Fitting a nanobody to a phosphotransferase IIB component

How does a binder grip a surface where greasy methionine and leucine side chains lie beside polar groups that need hydrogen bonds? That is the problem posed by this site on the lichenan-specific phosphotransferase enzyme IIB component from Bacillota.

The target sequence is: MGKRRIMLACVAGMSTSLLVSKMQKAAQEKNMDIEIFAVPAPEAMEEIKKELVDAVLLGPQVRFMEPDFKQQLEPQGIVVGVIPMLDYGMMNGSKVLEFAVNLLEK

The starting nanobody, 118 residues long, is: EVQLQESGGGLVQAGGSLRLSCAASGSLANVLLAGWYRQAPGKQREVVAVIDSEGRTEYVDSVKGRFTISRDNAKNTVYLQMNSLKPEDTAVYYCNVFYLGGRAYEEWGKGTLVTVSS

This is the structural model for those sequences.
Amino acid sequence: MGKRRIMLACVAGMSTSLLVSKMQKAAQEKNMDIEIFAVPAPEAMEEIKKELVDAVLLGPQVRFMEPDFKQQLEPQGIVVGVIPMLDYGMMNGSKVLEFAVNLLEK
Amino acid sequence: EVQLQESGGGLVQAGGSLRLSCAASGSLANVLLAGWYRQAPGKQREVVAVIDSEGRTEYVDSVKGRFTISRDNAKNTVYLQMNSLKPEDTAVYYCNVFYLGGRAYEEWGKGTLVTVSS
């Protein structure tokens, strides 16, 4: 029952950086013991080999990677989901965090 | 790198229509996600509409049924058709894309002003 680790696998840029910051703020406000960070989607698998995560959230811009990520990661107990396009566009950290928590509860 | 230029803004009476265009300097075939955002005076920039590489679209509730985002890869252009315009739609409208080339990255346009008079 250690600290939960949520990786966003997205295209690098200001939008992804801002979303992560807002998710971190939402988690802090809810007193959640969760580590949230982003990596460029092509680097995600190598980063997971270095240190496991509990969830991978794919950006909507890289939705096409979802089948491969699920095939490789779900057998390891890592949940995979795609961030809803509008929640990503709104930079709604609280809703994206809720999305991730809901994935982890399944 | 792709550069984006918006056009089609202007002054229009409430109830009117405008079509915004976002011309890309490079191929839209590599665009994974495109969107229109707007920023009203004194407000934060907000998303209006998004379209992905498969043509899926989503809109904020305030514009659903009135605005349509589309893309035309042959013309390297993303559009926002805005109908039934309201004074509340007055803002600078920005185009945003995420694309995959040699390096994947996010790009923003410079904005086009839309003013809706009552």

All structures and changes in binding here are computed, not measured. Numbering runs sequentially along each chain and follows no antibody scheme. Every swap is in the binder and is made on the current lead, initially the starting design.

In CDR2, Thr57 grazes target Met85, while Glu58 rests on target Met85 and Leu86 and hydrogen-bonds to the latter's backbone. Would you agree that T57L with E58Y makes a better binder? No, predicted binding is far worse. No reliable pose emerges, so the cause is uncertain, though a bulky tyrosine may not fit where glutamate does.

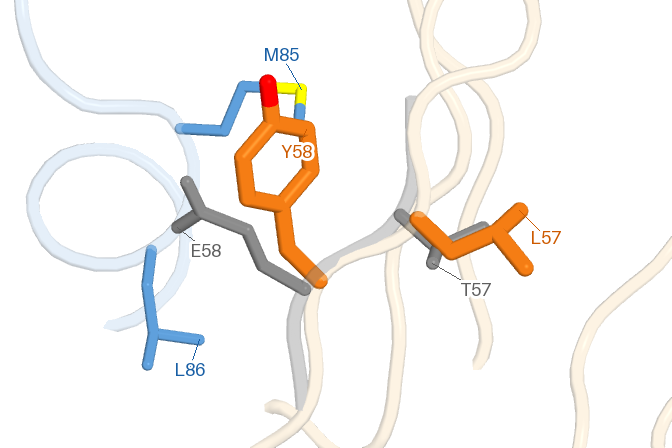
T57L and E58Y are overlaid on the earlier pose, with old side chains gray, new ones orange, and target Met85 and Leu86 blue. Throughout, dashed lines are the polar contacts of just the one model drawn; the text follows the consensus of the predictions, so the two can differ.

Leu32 in CDR1 touches target Gln61, and Phe98 in CDR3 touches target Val11, Gln61 and Tyr88. Is it true, as a colleague thinks, that L32F with F98E binds more poorly? Yes, modelled binding is weaker. The pose shifts, and Phe32 reaches target Pro60, Gln61 and Met85, but Glu98 keeps only Tyr88. Putting a charge where a ring was packed may be the cost.

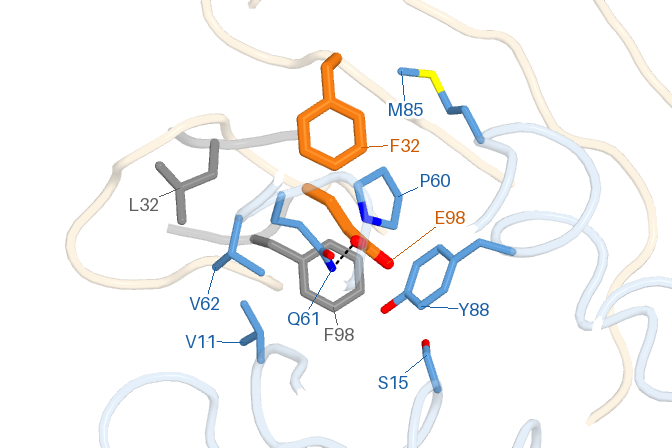
L32F and F98E appear with target Val11, Pro60, Gln61, Met85 and Tyr88.

Arg56 in CDR2 lies near the similarly charged target Arg63. Glu106 in CDR3 hydrogen-bonds to target Ser15 and the backbone of Met14 and Ser15. True or false, R56D with E106S costs binding? True, and the predicted loss is large. The variant finds no dependable pose. Serine is probably too short to replace glutamate's bonds, though neither swap is tested alone.

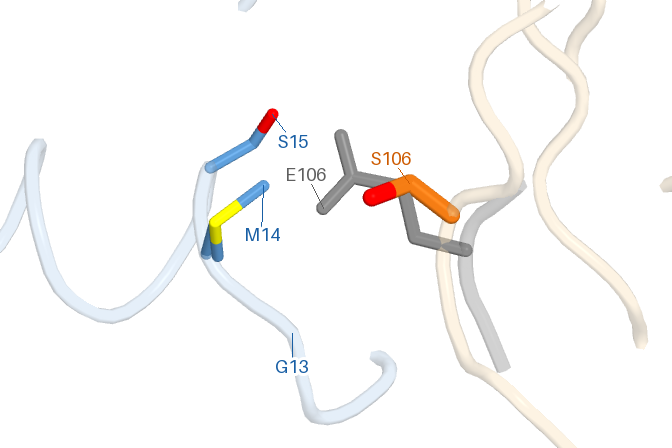
E106S is overlaid on the earlier pose beside target Gly13, Met14 and Ser15.

Neither Ser53 in CDR2 nor Gly102 in CDR3 holds a steady contact. What do S53D and G102A do to binding? They enhance it in the model, and this variant becomes the current lead. Asp53 brushes target Arg63 and Met85, and Ala102 brushes target Pro42, Val62 and Phe64. The pose shifts, drawing CDR1 off target Gln61 and letting framework Tyr37 hydrogen-bond to the backbone of target Gly89 and touch Met91. This reseating may matter more than the light new contacts.

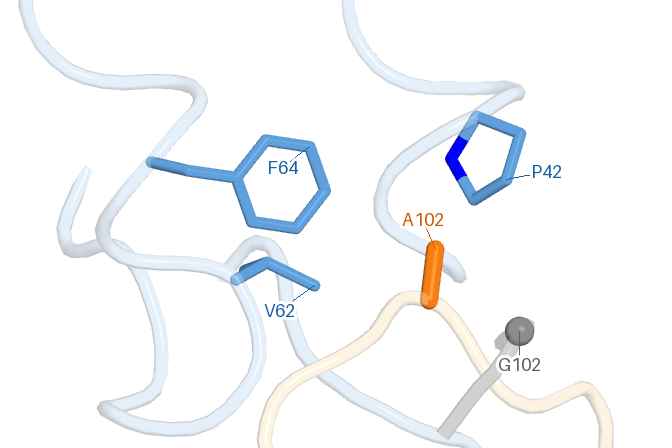
G102A is shown near target Pro42, Val62 and Phe64, with the old binder laid onto the new pose.

Binder Leu32 and Leu33 now both lean on target Met85. Would you agree that L32M with L33I improves on the current lead? No, it is predicted to bind worse. Met32 adds target Pro60 and Gln61, Ile33 adds target Gly89, and binder Glu106 loses a backbone bond to target Ala12. These contacts do not clearly explain the decline.

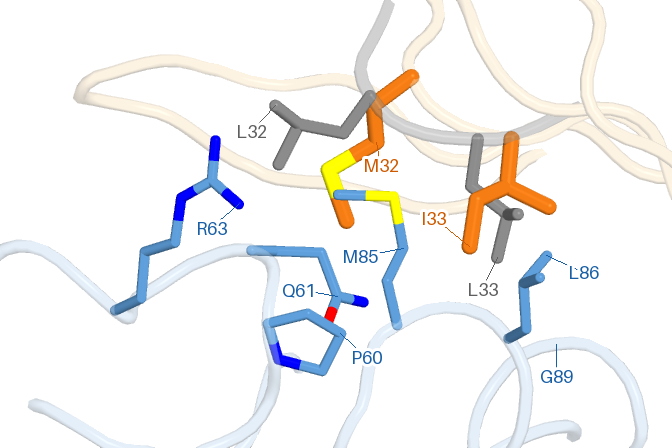
L32M and L33I appear with target Pro60, Gln61, Met85 and Gly89.

Leu32 rests on target Met85, and Ala102 only skims target Pro42, Val62 and Phe64. Is a colleague right that L32V with A102L weakens binding? Yes, computed binding falls. Val32 keeps Met85, and Leu102 settles against target Pro42, Phe64 and Met65, while the bond to target Ala12 again disappears. More hydrophobic contact is apparently not enough.

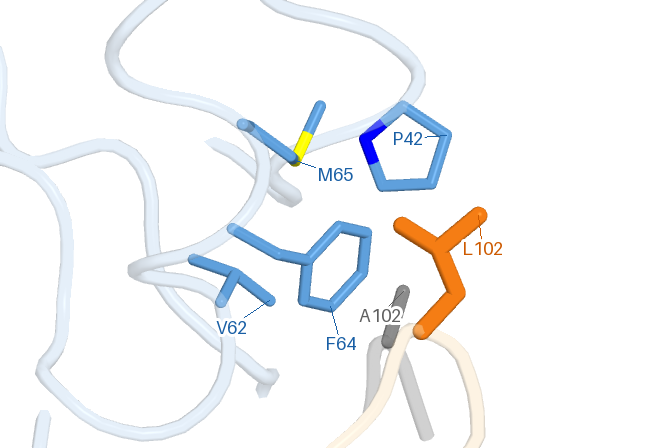
A102L appears with target Pro42, Val62, Phe64 and Met65.

In the current lead, Glu58 touches target Met90, and Leu100 in CDR3 touches target Phe64. True or false, E58S with L100F sacrifices some binding? True, according to the prediction. Ser58 keeps Met90, but Phe100 leaves Phe64 and merely grazes target Gln61 and Arg63, suggesting that the rigid ring fits poorly.

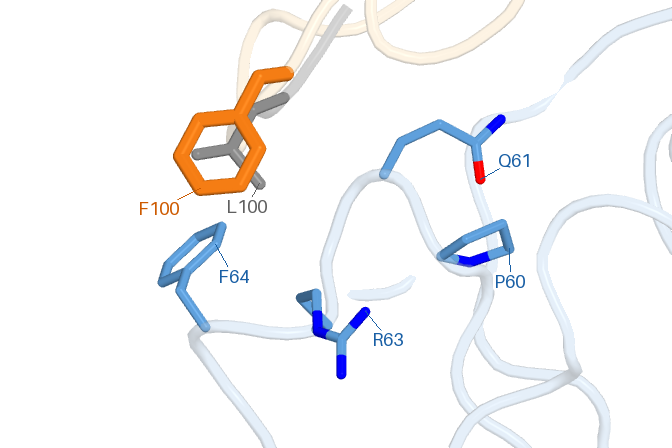
L100F appears with target Gln61, Arg63 and Phe64.

Glu58 lies against target Met90, and Gly101 in CDR3 shares a backbone hydrogen bond with target Gln61. How do E58L and G101Y affect binding? They leave it about unchanged in the model and are not kept. Leu58 covers target Leu86 as well as Met90, while Tyr101 loses the bond and only brushes Gln61. A gain and a loss may be cancelling.

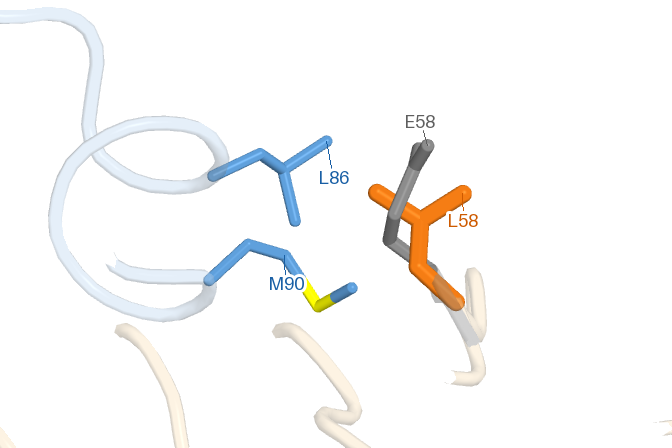
E58L appears with target Leu86 and Met90.

Leu33 touches target Met85, while Glu106 lies along target Gly13 and hydrogen-bonds to Ala12 and Ser15. Would you agree that L33M with E106V is the better binder? No, expected binding drops sharply. Met33 adds target Leu86 and Gly89, but Val106 holds no steady contact, and framework Arg45 leaves target Met14. Valine's side chain cannot hydrogen-bond, and both variants lacking Glu106 fare very badly, which points to a need for its carboxylate.

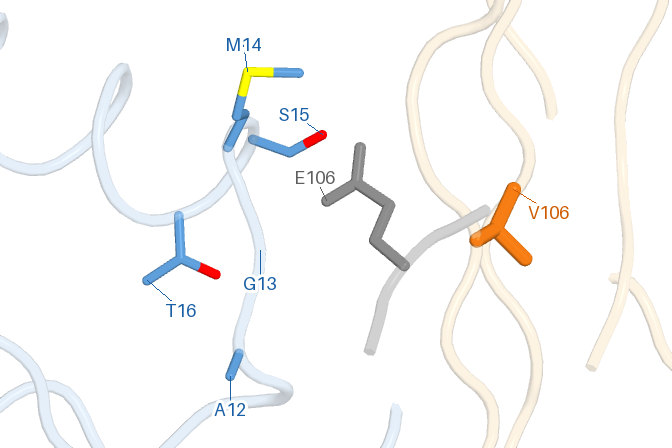
E106V appears with target Ala12, Gly13, Met14 and Ser15.

Gly101 bonds to the backbone of target Gln61, and Ala102 sits lightly by target Pro42, Val62 and Phe64. Is it true that G101F with A102P binds more poorly? Yes, the model finds it weaker. Neither new residue keeps a steady contact. Since the Tyr101 variant loses the same bond without a net penalty, proline's restriction of the loop may contribute.

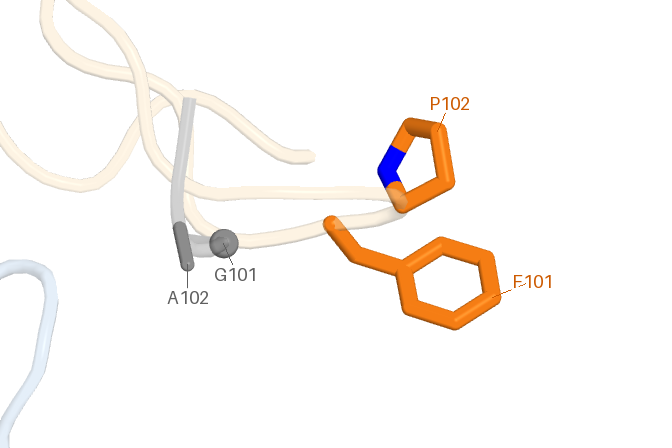
G101F and A102P are shown with the old binder laid onto the new pose and no target residue near enough to draw.

Leu33 meets target Met85, and Ala104 in CDR3 just reaches target Val11 and Ala12. True or false, L33M with A104K gives up binding? True, predicted binding is much weaker. Met33 touches target Pro60, Gln61 and Met85 in a shifted pose, Lys104 finds no steady partner, and binder Tyr37 loses its bond to target Gly89. Perhaps a long, charged chain cannot occupy alanine's space, though Met33 is also suspect, having appeared in two large losses.

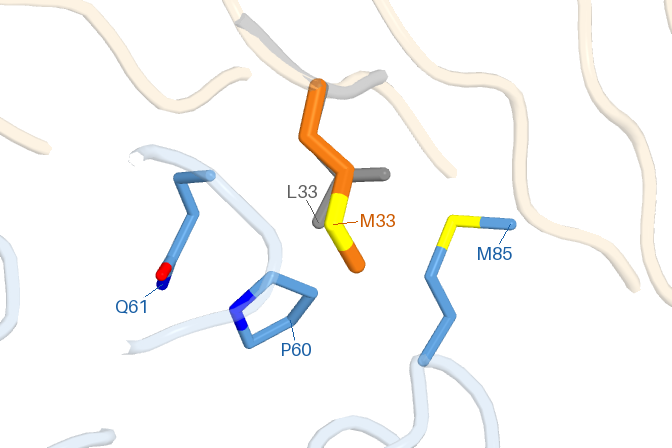
L33M is shown by target Pro60, Gln61 and Met85, with the old binder laid onto the new pose.

Leu32 contacts target Met85, and Phe98 now sits among target Ser15, Gln61 and Tyr88. What do L32I and F98H do to binding? They strengthen it in the prediction, and both are carried forward. Ile32 spans target Pro60, Gln61 and Met85. His98 stays against Gln61 and Tyr88 and hydrogen-bonds to Gln61, while binder Asn96 gains a bond to target Ser15. A small polar ring seems to suit this partly polar spot. The bond to target Ala12 goes here too, so it appears dispensable.

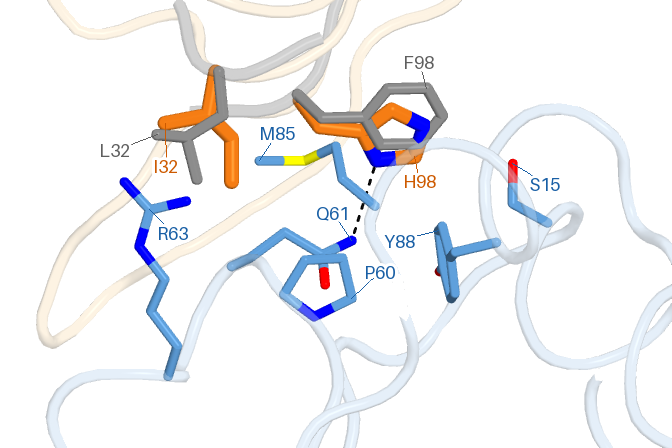
L32I and F98H appear with target Ser15, Pro60, Gln61, Met85 and Tyr88.

Ile32 covers target Pro60, Gln61 and Met85, and His98 engages target Gln61 and Tyr88. Would you agree that I32L with H98Y does better? No, computed binding is worse. Leu32 retains only Met85, and Tyr98 bonds to target Ser15 instead of Gln61. Both swaps loosen the hold on Gln61, a plausible cause.

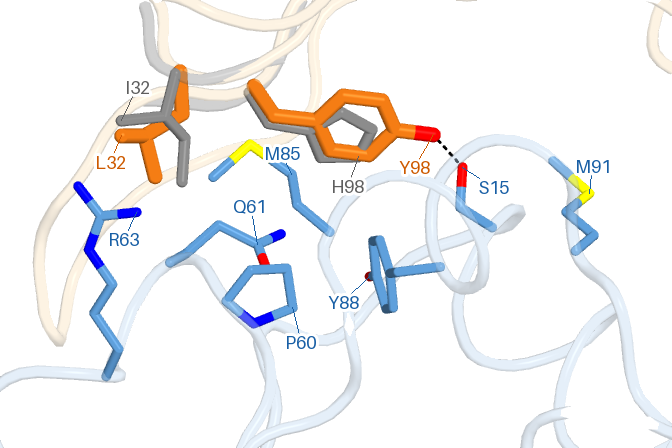
I32L and H98Y appear with target Ser15, Pro60, Gln61, Met85 and Tyr88.

Ile32 bridges target Pro60, Gln61 and Met85, while Val50 in CDR2 lies on target Gly89 and Met90. Is a colleague right to expect poorer binding from I32V with V50Y? Yes, far poorer in the model. Val32 keeps only Gln61, Tyr50 meets Met85 and Gly89, and the pose shifts, breaking the bond from binder Tyr37 to target Gly89. The large ring may pry apart a close fit.

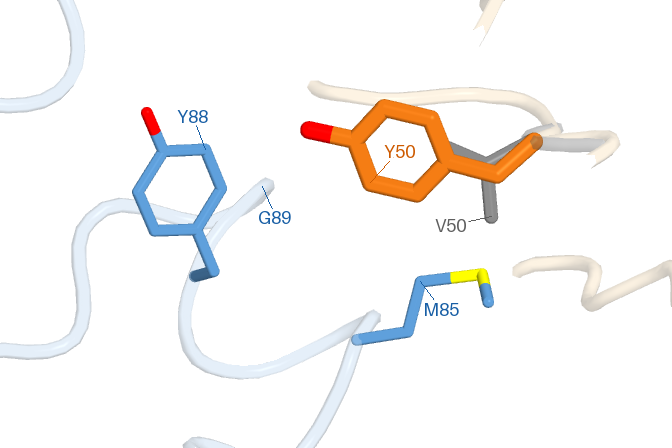
V50Y is shown by target Met85, Tyr88 and Gly89, with the old binder laid onto the new pose.

Asn30 in CDR1 has no steady contact, and Leu100 now rests on target Gln61 and Arg63. True or false, N30G with L100Q costs binding? False, predicted binding improves, and this becomes the current lead. Gly30 makes no steady contact either, and Gln100 touches only Gln61, so the contacts do not explain the gain. Glutamine may suit the polar surroundings, or glycine may relax CDR1.

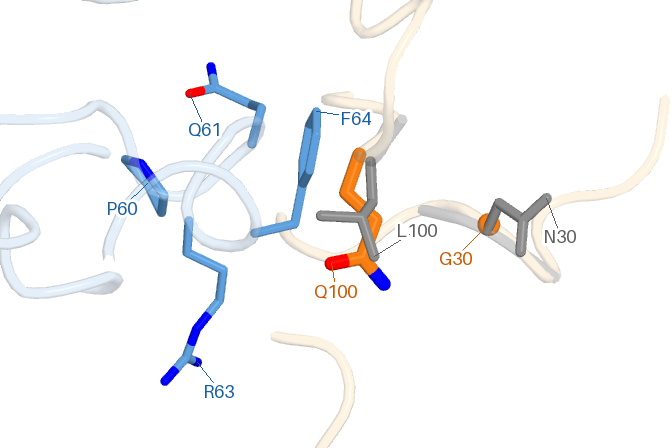
N30G and L100Q appear with target Pro60, Gln61, Arg63 and Phe64.

Glu58 touches target Met90 near the likewise negative target Asp87, and its CDR2 neighbor Tyr59 grazes Met90. What is the effect of E58V with Y59L? Modelled binding is about the same, so the current lead stays. Val58 covers target Leu86 and Met90, and Leu59 still grazes Met90. Removing the like charge brings no net benefit, suggesting that the repulsion is mild.

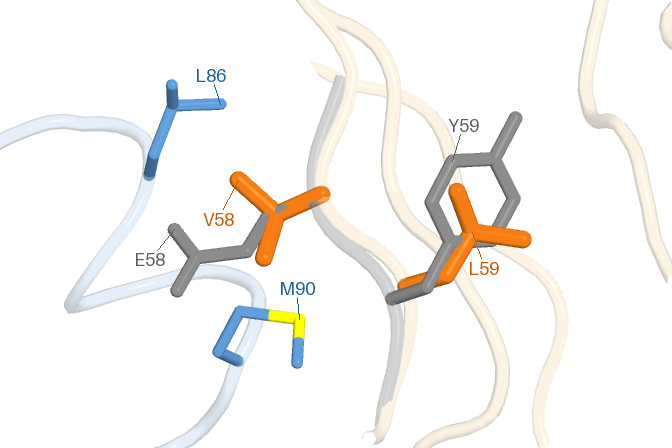
E58V and Y59L appear with target Leu86 and Met90.

Val50 lies on target Gly89 and Met90, and Gln100 on target Gln61. Would you agree that V50T with Q100N binds better? No, it is expected to bind worse. Both new residues keep those partners, though binder Asp52 loses target Leu86. A hydroxyl in a greasy contact, or the shorter reach of asparagine, could be responsible.

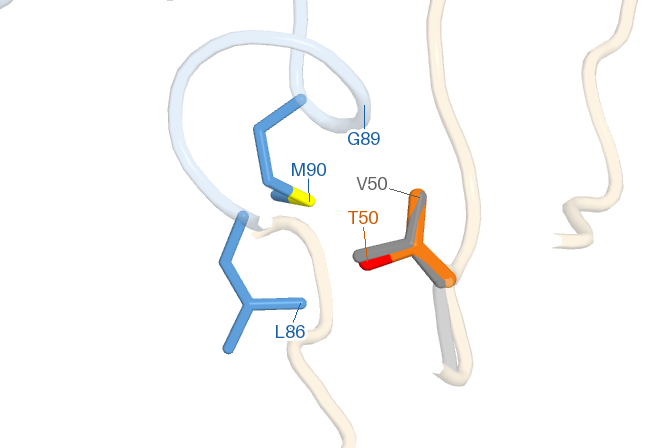
V50T appears with target Leu86, Gly89 and Met90.

Which design is best overall? It is the variant carrying N30G, L32I, S53D, F98H, L100Q and G102A, predicted to bind far better than the start, with a confidently modelled interface.

Its sequence is: EVQLQESGGGLVQAGGSLRLSCAASGSLAGVILAGWYRQAPGKQREVVAVIDDEGRTEYVDSVKGRFTISRDNAKNTVYLQMNSLKPEDTAVYYCNVHYQGARAYEEWGKGTLVTVSS

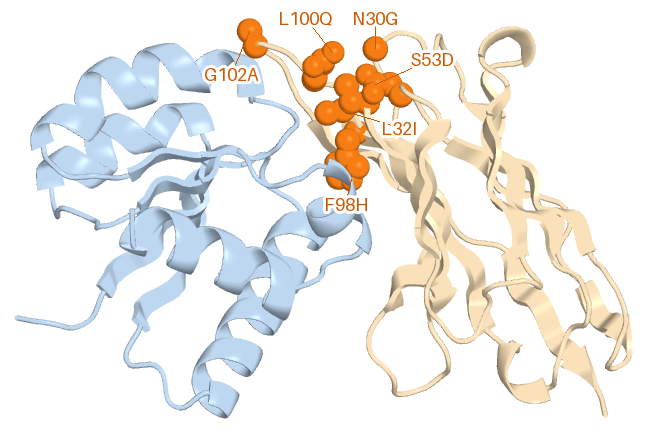
The final complex shows the target in pale blue and the binder in pale orange, with changed side chains as orange spheres.

What does this target want from a binder? On the polar side, the predictions favor glutamate at binder position 106, bonding to target Ser15 and the Met14 backbone. They also favor a small polar ring at 98 and glutamine at 100, which join the backbone of binder Gly101 around target Gln61. On the greasy side, they favor isoleucine at 32 and leucine at 33 against target Met85, compact valine at 50 against target Gly89 and Met90, and framework Tyr37 bonding to the Gly89 backbone. Binder position 58 appears to tolerate leucine or valine.

The predictions disfavor losing binder Glu106, placing glutamate at 98 or lysine at 104, adding bulk or polarity at 50, and replacing the small alanine at 102 with leucine or proline. Because the swaps come in pairs, each of these preferences remains an inference.